# Editing a minibinder against an Imperialibacter DinB superfamily protein

The target is a DinB superfamily protein from Imperialibacter.

Target sequence: MTIVDDIEEAIAAGYASFASISDNEWNQKPTAKKWSKKEILGHLIDSAQNNLRRFIVSQHEPDNKIIYHQDEWVLHQNYQSADINELQQLWLLINKQLVRTVRNIPASALKNTCNTGKEAVELHSLEFLIEDYHAHMLHHLKQITARH

Starting binder sequence: GEAEVERAYASAKASGLATPEELFIPALLIRALRKQREAKEEREREGRGGMTEADRRADRRSRALIDFGEQQLENIQEAIRRRAQ

In silico complex, binder last:
């Protein structure tokens, strides 16, 4: 099973798991400084958006610096006030687009690198970044569906 | 294991208390566990000494999905117990 099929499975599993989470649980902030489950879902949307850019751009312009500051993104998106049904749909659809993009990456481009370093240069191959995307998504899906 | 998850899926389905979304996750977990077992059996039949880097990456992805699926199965079983009260 290829990495893209594994990502697709994780998307389906995550989306199915959202149905059991109440509106109150989505909105609950553990502390004022910690993200709610809704904000974590928002962070996954931001991750999809920024990694989609890395996966596209690095095929033709390798080593471009493509970074984001996750706390600032969540802050300025104001996910806490958003409609949770809209966020779930956006997360699903942006990931479907990401899967289409990754599935179409020619094997010869998987070794192209992207600079993800916020300060010093950090070059990572597309292959590595796609693997990391899968792991990062499941990590946060567990966080969203954890019982309190 | 695999057999335990299959029994949990059958029980949850027979109860009539699990949603289609909830039932999807144990089915996915069964598939993931089967794939992990089959991959191990194939390496043993081929007589390879250890895992390649590709084997290790696939194994890490499989373990991550299994871990997530097991958490969801626990959540579903608890929800069913509450609904049966």
């Amino acid at each position: 099973m290829t990495i893209v099929d594994d990502i697709e499975e994780a998307i389906a599993a995550g989306y199915a798991s959202f149905a059991s989470i109440s509106d109150n649980e989505w909105n609950q902030k553990p502390t004022a400084k910690k993200w709610s489950k809704k904000e974590i879902l928002g962070h996954l949307i931001d991750s999809a958006q920024n990694n989609l850019r890395r996966f596209i751009v690095s095929q033709h312009e390798p080593d471009n610096k493509i970074i984001y500051h996750q706390d600032e993104w969540v802050l300025h998106q104001n996910y806490q006030s958003a409609d949770i049904n809209e966020l779930q749909q956006l997360w699903l659809l942006i990931n479907k687009q990401l899967v289409r993009t990754v599935r179409n990456i020619p094997a010869s481009a998987l070794k192209n690198t992207c600079n993800t370093g916020k300060e010093a240069v950090e070059l990572h191959s597309l292959e590595f970044l796609i693997e990391d995307y899968h792991a990062h998504m499941l990590h946060h899906l567990k966080q969203i569906t954890a019982r309190h | 294991g695999e057999a335990e998850v299959e029994r949990a899926y059958a029980s949850a389905k027979a109860s009539g208390l699990a949603t289609p979304e909830e039932l999807f996750i144990p089915a996915l977990l069964i598939r993931a566990l089967r794939k992990q077992r089959e991959a191990k059996e194939e390496r043993e039949r081929e007589g390879r000494g250890g895992m390649t880097e590709a084997d290790r990456r696939a194994d890490r992805r499989s373990r991550a999905l299994i871990d997530f699926g097991e958490q969801q199965l626990e959540n579903i079983q608890e929800a069913i117990r509450r609904r049966a009260q």

Every structure and binding outcome here is a computed prediction, and none has been measured.

## E22K and K35Y

The first mutant makes two edits in the binder's helix 2, E22K and K35Y, and is predicted to bind much worse than the starting design. Originally, E22 only grazes target S20, and K35 only grazes target E9. The mutant cannot be placed reliably, so its contacts are unknown. Removing a positive charge near E9 may matter, but the edits cannot be separated, and neither is kept.

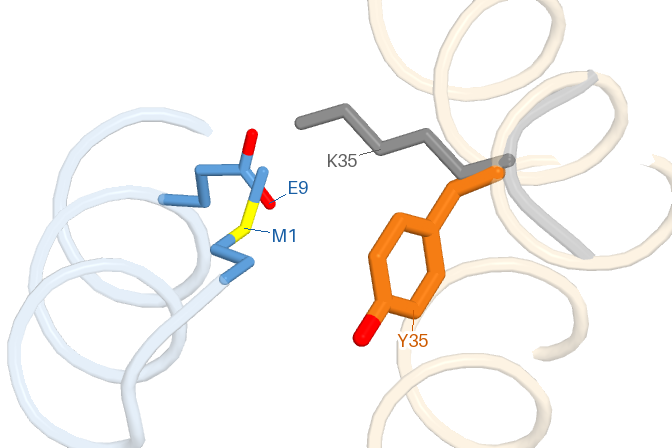
K35Y near target M1 and E9, with the mutant laid onto the earlier pose, the old side chain in gray, the new one in orange and target residues in blue. Each close-up shows one of several predicted models, with close polar atoms joined by dashes; the text goes by what most predictions agree on, which may be fewer bonds.

## R61N

With R61N, in binder helix 3, the modelled interface deteriorates sharply. The arginine lies against target I3, D6, E131 and H134 and forms salt bridges with both acids. Short, neutral asparagine retains only the packing on I3 and H134. Binder D67 also loses its salt bridge to target K142, and some new packing elsewhere does not compensate. The site seems to need a long, positive side chain, and R61 stays.

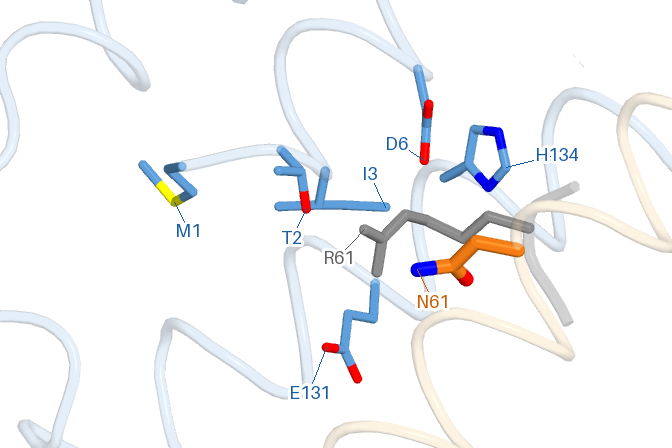
R61N with target M1, T2, I3, D6, E131 and H134.

## A54E and D67S

Together, the helix 3 edits A54E and D67S are predicted to stabilize the complex. Position 54 makes no lasting target contact with either residue. At 67, a serine hydrogen bond replaces the salt bridge to target K142, while binder Q71, I25 and L65 gain packing on target K142, A13 and L138, respectively. A smaller side chain may let its neighbors settle closer, though neither edit is tested alone. This mutant becomes the best design so far.

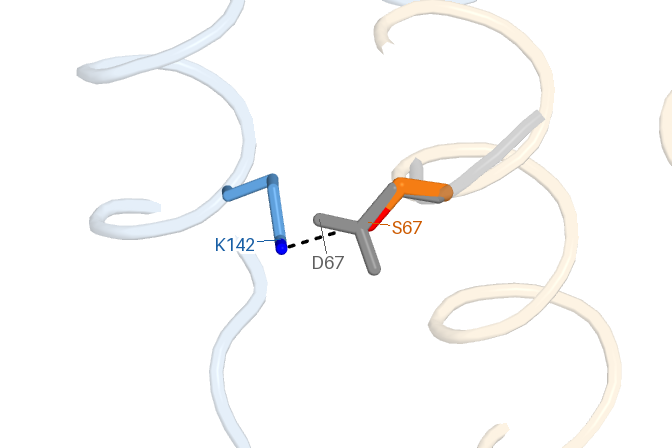
D67S beside target K142.

## Q72L

Q72L, further along helix 3, is predicted to leave binding about the same. Leucine gives up the glutamine's hydrogen bond to target T145 but packs against both T145 and S17. Binder F68 gains contact with T145, while I25 and L65 lose their hold on target A13 and L138. The gains and losses appear to cancel, and the edit is not adopted here.

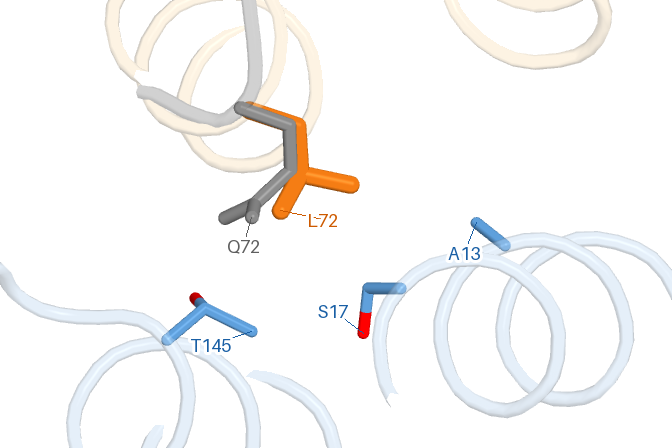
Q72L with target A13, S17 and T145.

## R61E

The predicted effect of R61E is strongly negative. In the best design so far, the arginine hydrogen-bonds to target T2 as well as pairing with D6 and E131. The mutant has no dependable pose, but glutamate would put a negative charge between those acids, so repulsion is a likely cause. The arginine is retained.

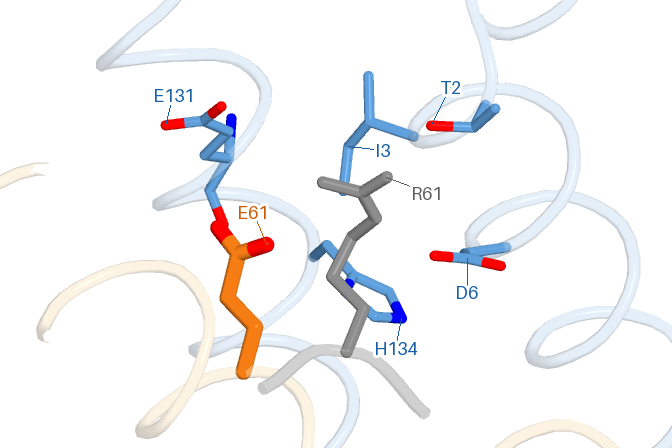
R61E with target T2, I3, D6, E131 and H134.

## A64L and Q72L

When A64L is combined with Q72L, the modelled interface improves. A64, in helix 3, hardly reaches target H134 and L138, whereas leucine packs against H134 and A135. L72 again rests on target S17 and T145, and binder Q71 adds a hydrogen bond to the T145 backbone. Since Q72L alone makes little difference on the same background, the gain probably comes from L64 filling space that alanine leaves empty. Both edits enter the best design so far.

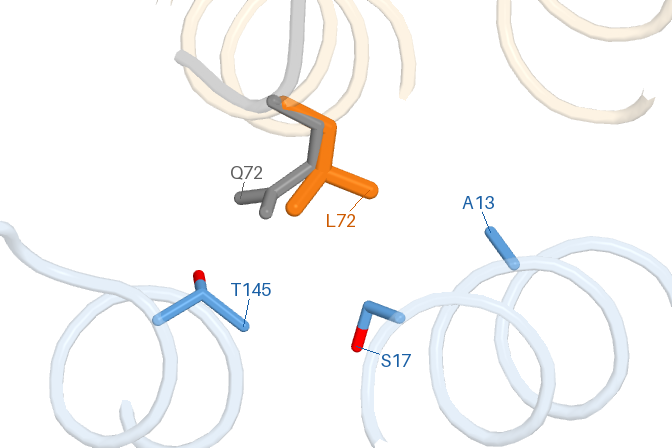
Q72L, in the double mutant, with target A13, S17 and T145.

## E74P and E78L

E74P and E78L, late in helix 3, are predicted to be harmless but bring no gain. Neither glutamate holds on to the target. P74 does not either, and L78 just brushes target R147. These positions seem too peripheral to matter much, even with a proline that would ordinarily strain a helix. Neither edit is carried forward.

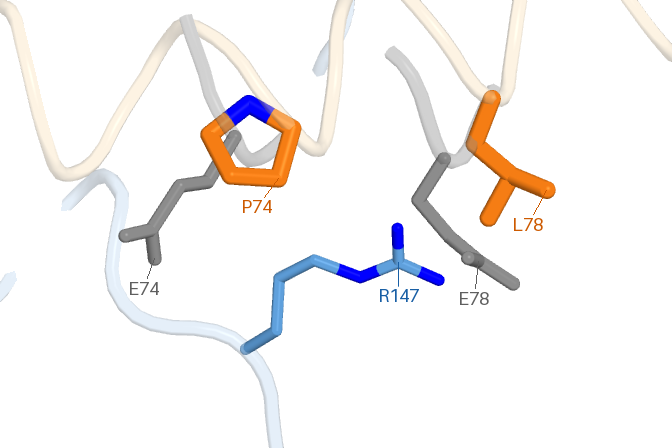
E74P and E78L with target R147.

## Q71D

Predicted binding hardly changes with Q71D. This helix 3 glutamine packs on target K142 and hydrogen-bonds to the backbone of K142 and T145 and to the T145 side chain. Aspartate exchanges all of that for a salt bridge with K142. The charge pair appears to be a fair substitute and no more, so Q71 remains.

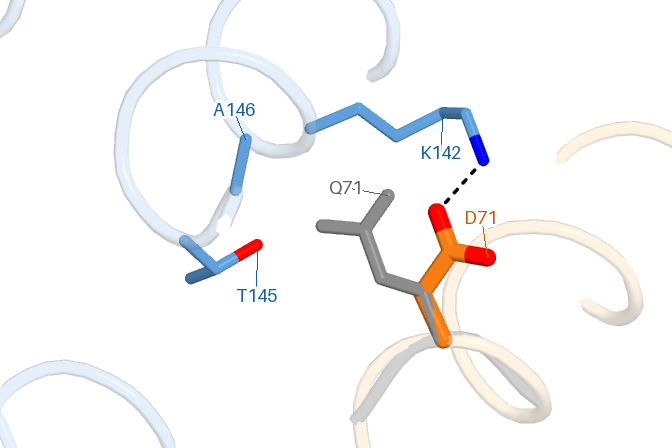
Q71D with target K142, T145 and A146.

## F68L and Q71W

The mutant carrying F68L and Q71W is predicted to bind far worse. In helix 3, F68 spans two target helices, touching A13 and G14 on one and L138, L141, K142 and T145 on the other. Leucine reaches only L141 and K142. W71 packs on target K142, T145 and A146 but keeps only the hydrogen bond to the T145 backbone. Losing the ring that joins the two helices is the more plausible cause, although the bulky tryptophan may contribute. Both edits are dropped.

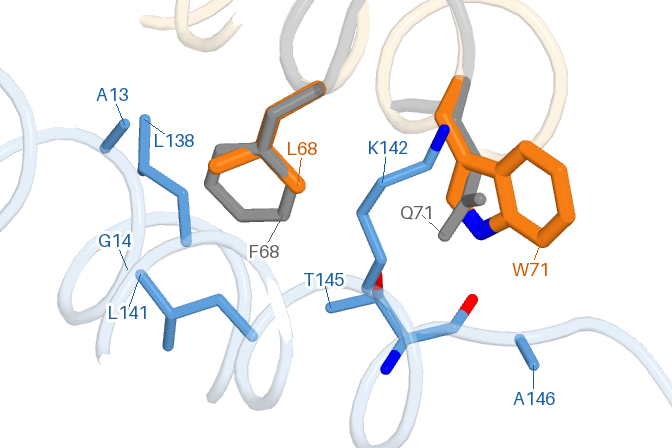
F68L and Q71W with target A13, G14, L138, L141, K142, T145 and A146.

## I25L and E74R

I25L with E74R is predicted to destabilize the complex. In helix 2, I25 touches target A13 and A16 only lightly, and leucine actually packs more fully, on A13, A16 and S17. Position 74 stays clear of the target with either residue. The contacts do not explain the loss, and the best design so far is unchanged.

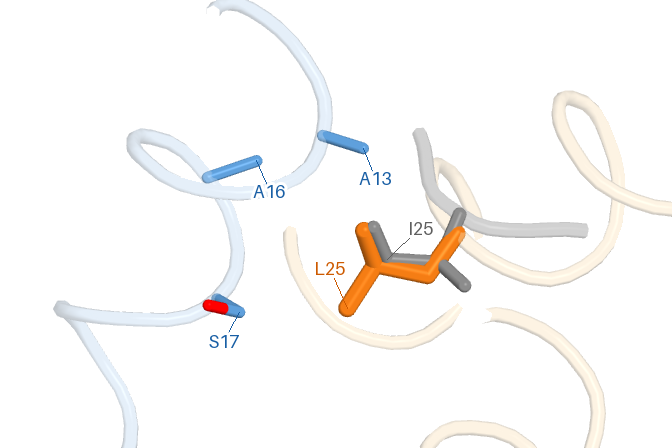
I25L with target A13, A16 and S17.

## E54I and R61H

Pairing E54I with R61H is predicted to be very harmful. Position 54 still has no lasting target contact. H61 packs on target I3, E131 and H134, but the salt bridges to D6 and E131 and the hydrogen bond to T2 are gone. Binder E21, F24 and R57 also lose packing, while I25 and L65 gain some. Histidine is shorter than arginine and mostly uncharged, so this fits the earlier losses at 61, though E54I cannot be cleared. Neither edit is kept.

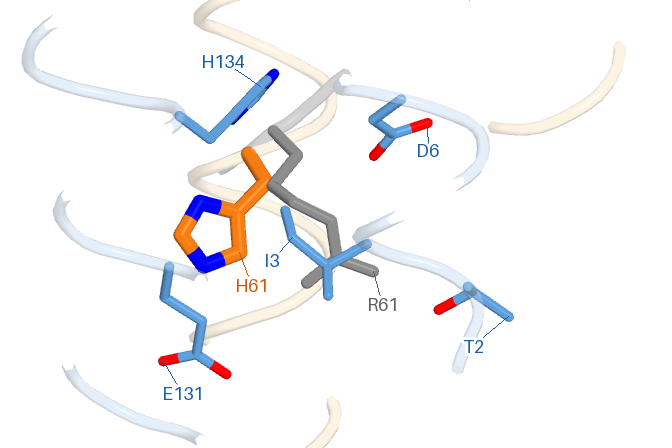
R61H with target T2, I3, D6, E131 and H134.

## I25Q and R61L

With I25Q and R61L, the binder is predicted to bind much worse. No trustworthy pose emerges, so any explanation rests on chemistry. Glutamine brings a polar group toward target A13 and A16, and leucine cannot pair with target D6 or E131. The single edits at 61 suggest that losing arginine could be enough by itself. The mutant is set aside.

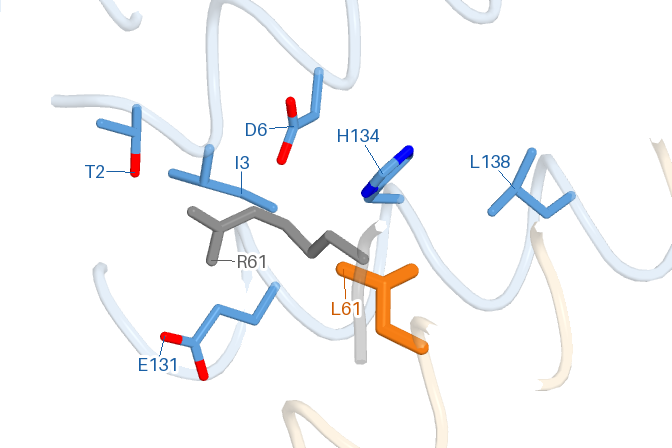
R61L with target T2, I3, D6, E131, H134 and L138.

## P26I

P26I, in helix 2, is predicted to be helpful. Neither proline nor isoleucine makes lasting contact with the target, but the neighboring binder I25 now packs on target A16 and S17. Proline lacks the amide hydrogen used in helical hydrogen bonding, so replacing it may regularize the helix and seat I25 better. The edit joins the best design so far.

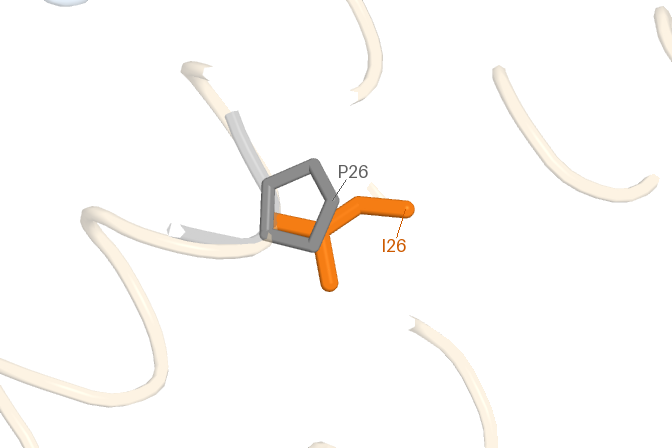
P26I, with no target residue close enough to be drawn.

## E21Q

The predicted effect of E21Q is neutral. At this helix 2 position, glutamate and glutamine both lie against target A16 and A19. Alanines offer no charge to pair with, so the side chain's shape probably matters more than its charge. E21 stays.

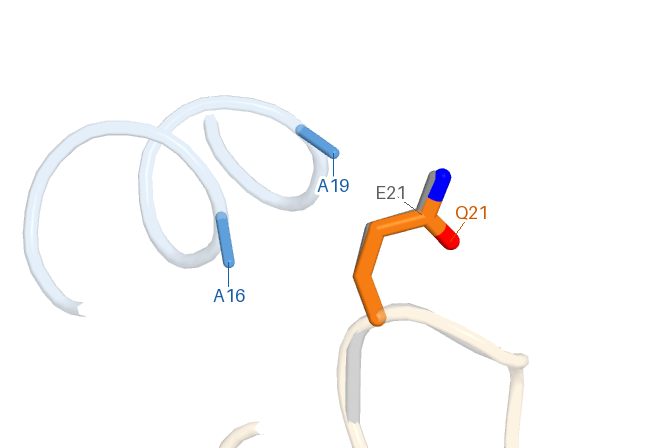
E21Q with target A16 and A19.

## L28R and R57N

L28R and R57N together leave the modelled interface about as good as before. In helix 2, position 28 trades packing on target A13 for a salt bridge with target E9, while binder K35 loses its own bridge to E9. In helix 3, N57 still touches target E131 but gives up the arginine's salt bridges to E127 and E131. R57 thus looks more dispensable than R61, unless the other edit masks its loss. The pair is not adopted.

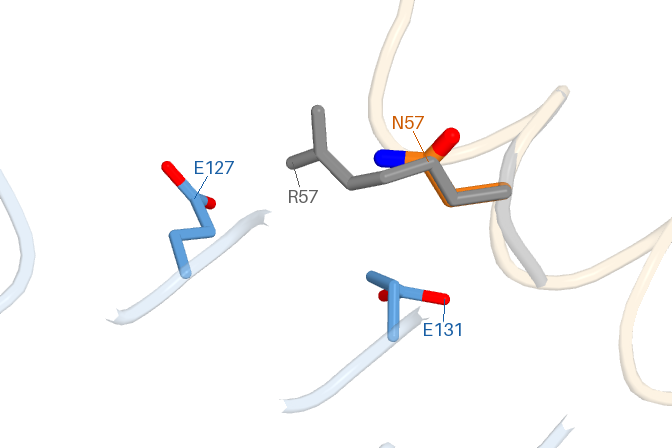
R57N with target E127 and E131.

## E21D and L72M

Combining E21D with L72M makes no appreciable difference to predicted binding. The shorter D21 keeps contact with target A16 but not A19, and M72 covers target S17 and T145 as leucine does. Binder L65 gains target L138, F68 loses target G14, and binder R82 no longer sits near the like-charged target R147. These small shifts seem to balance, and neither edit is retained.

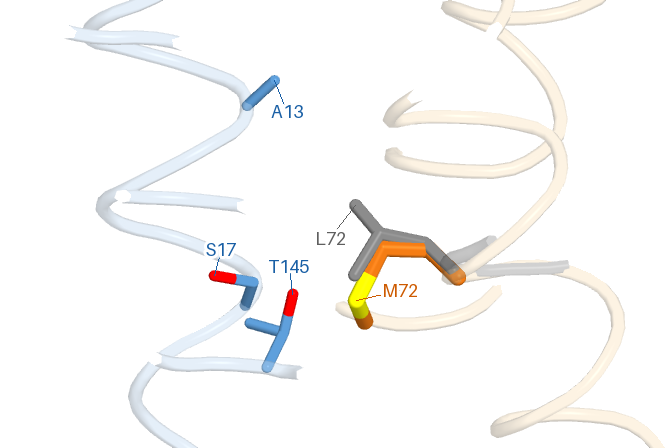
L72M with target A13, S17 and T145.

## A27E and Q71M

The mutant with A27E and Q71M is predicted to bind about as well as the best design so far. Position 27, in helix 2, has no lasting target contact before or after. M71 replaces the glutamine's hydrogen bonds with packing on target K142, T145 and A146, and binder L28 picks up target A12. As with aspartate, position 71 seems able to exchange one kind of contact for another. Neither edit is taken up.

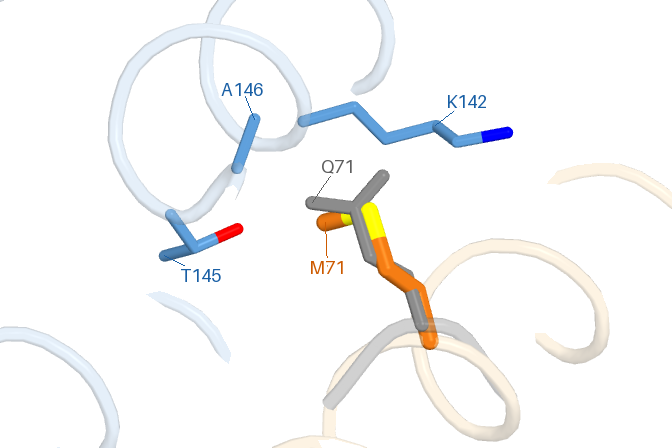
Q71M with target K142, T145 and A146.

## The final design

The best design overall carries P26I, A54E, A64L, D67S and Q72L. It is predicted to bind far better than the starting design, and its interface is modelled with confidence.

Final binder sequence: GEAEVERAYASAKASGLATPEELFIIALLIRALRKQREAKEEREREGRGGMTEEDRRADRRSRLLISFGEQLLENIQEAIRRRAQ

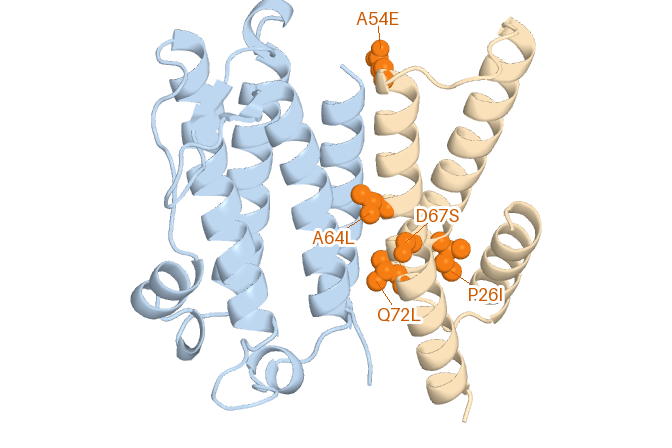
The whole final complex, with the target in pale blue, the binder in pale orange and the side chains that differ from the start as orange spheres.

## What this target wants from a binder

Above all, the predictions favor arginine at binder position 61, reaching between target D6 and E131. Every mutant without it is predicted to bind far worse, whether the replacement is polar, acidic or hydrophobic. Binder R31, K35 and R57 add salt bridges to the surrounding target acids D6, E9, E127 and E131, though their individual value is not established.

Beside this acidic patch, the models favor hydrophobic packing. That means a large ring at binder 68, spanning from target A13 and G14 to L138 and L141, and leucine rather than alanine at 64, against target H134 and A135. Binder F24, I25 and L28 cover the target's alanine-rich helix, and isoleucine at 26 does better than proline, apparently by supporting that face.

The edges are more permissive. Serine at binder 67 is compatible with better predicted binding, 71 accepts glutamine, aspartate or methionine, 72 accepts glutamine, leucine or methionine, and 21 tolerates similar polar residues. The predictions argue against replacing R61 and, less conclusively, against shrinking F68 or making E22K and K35Y together.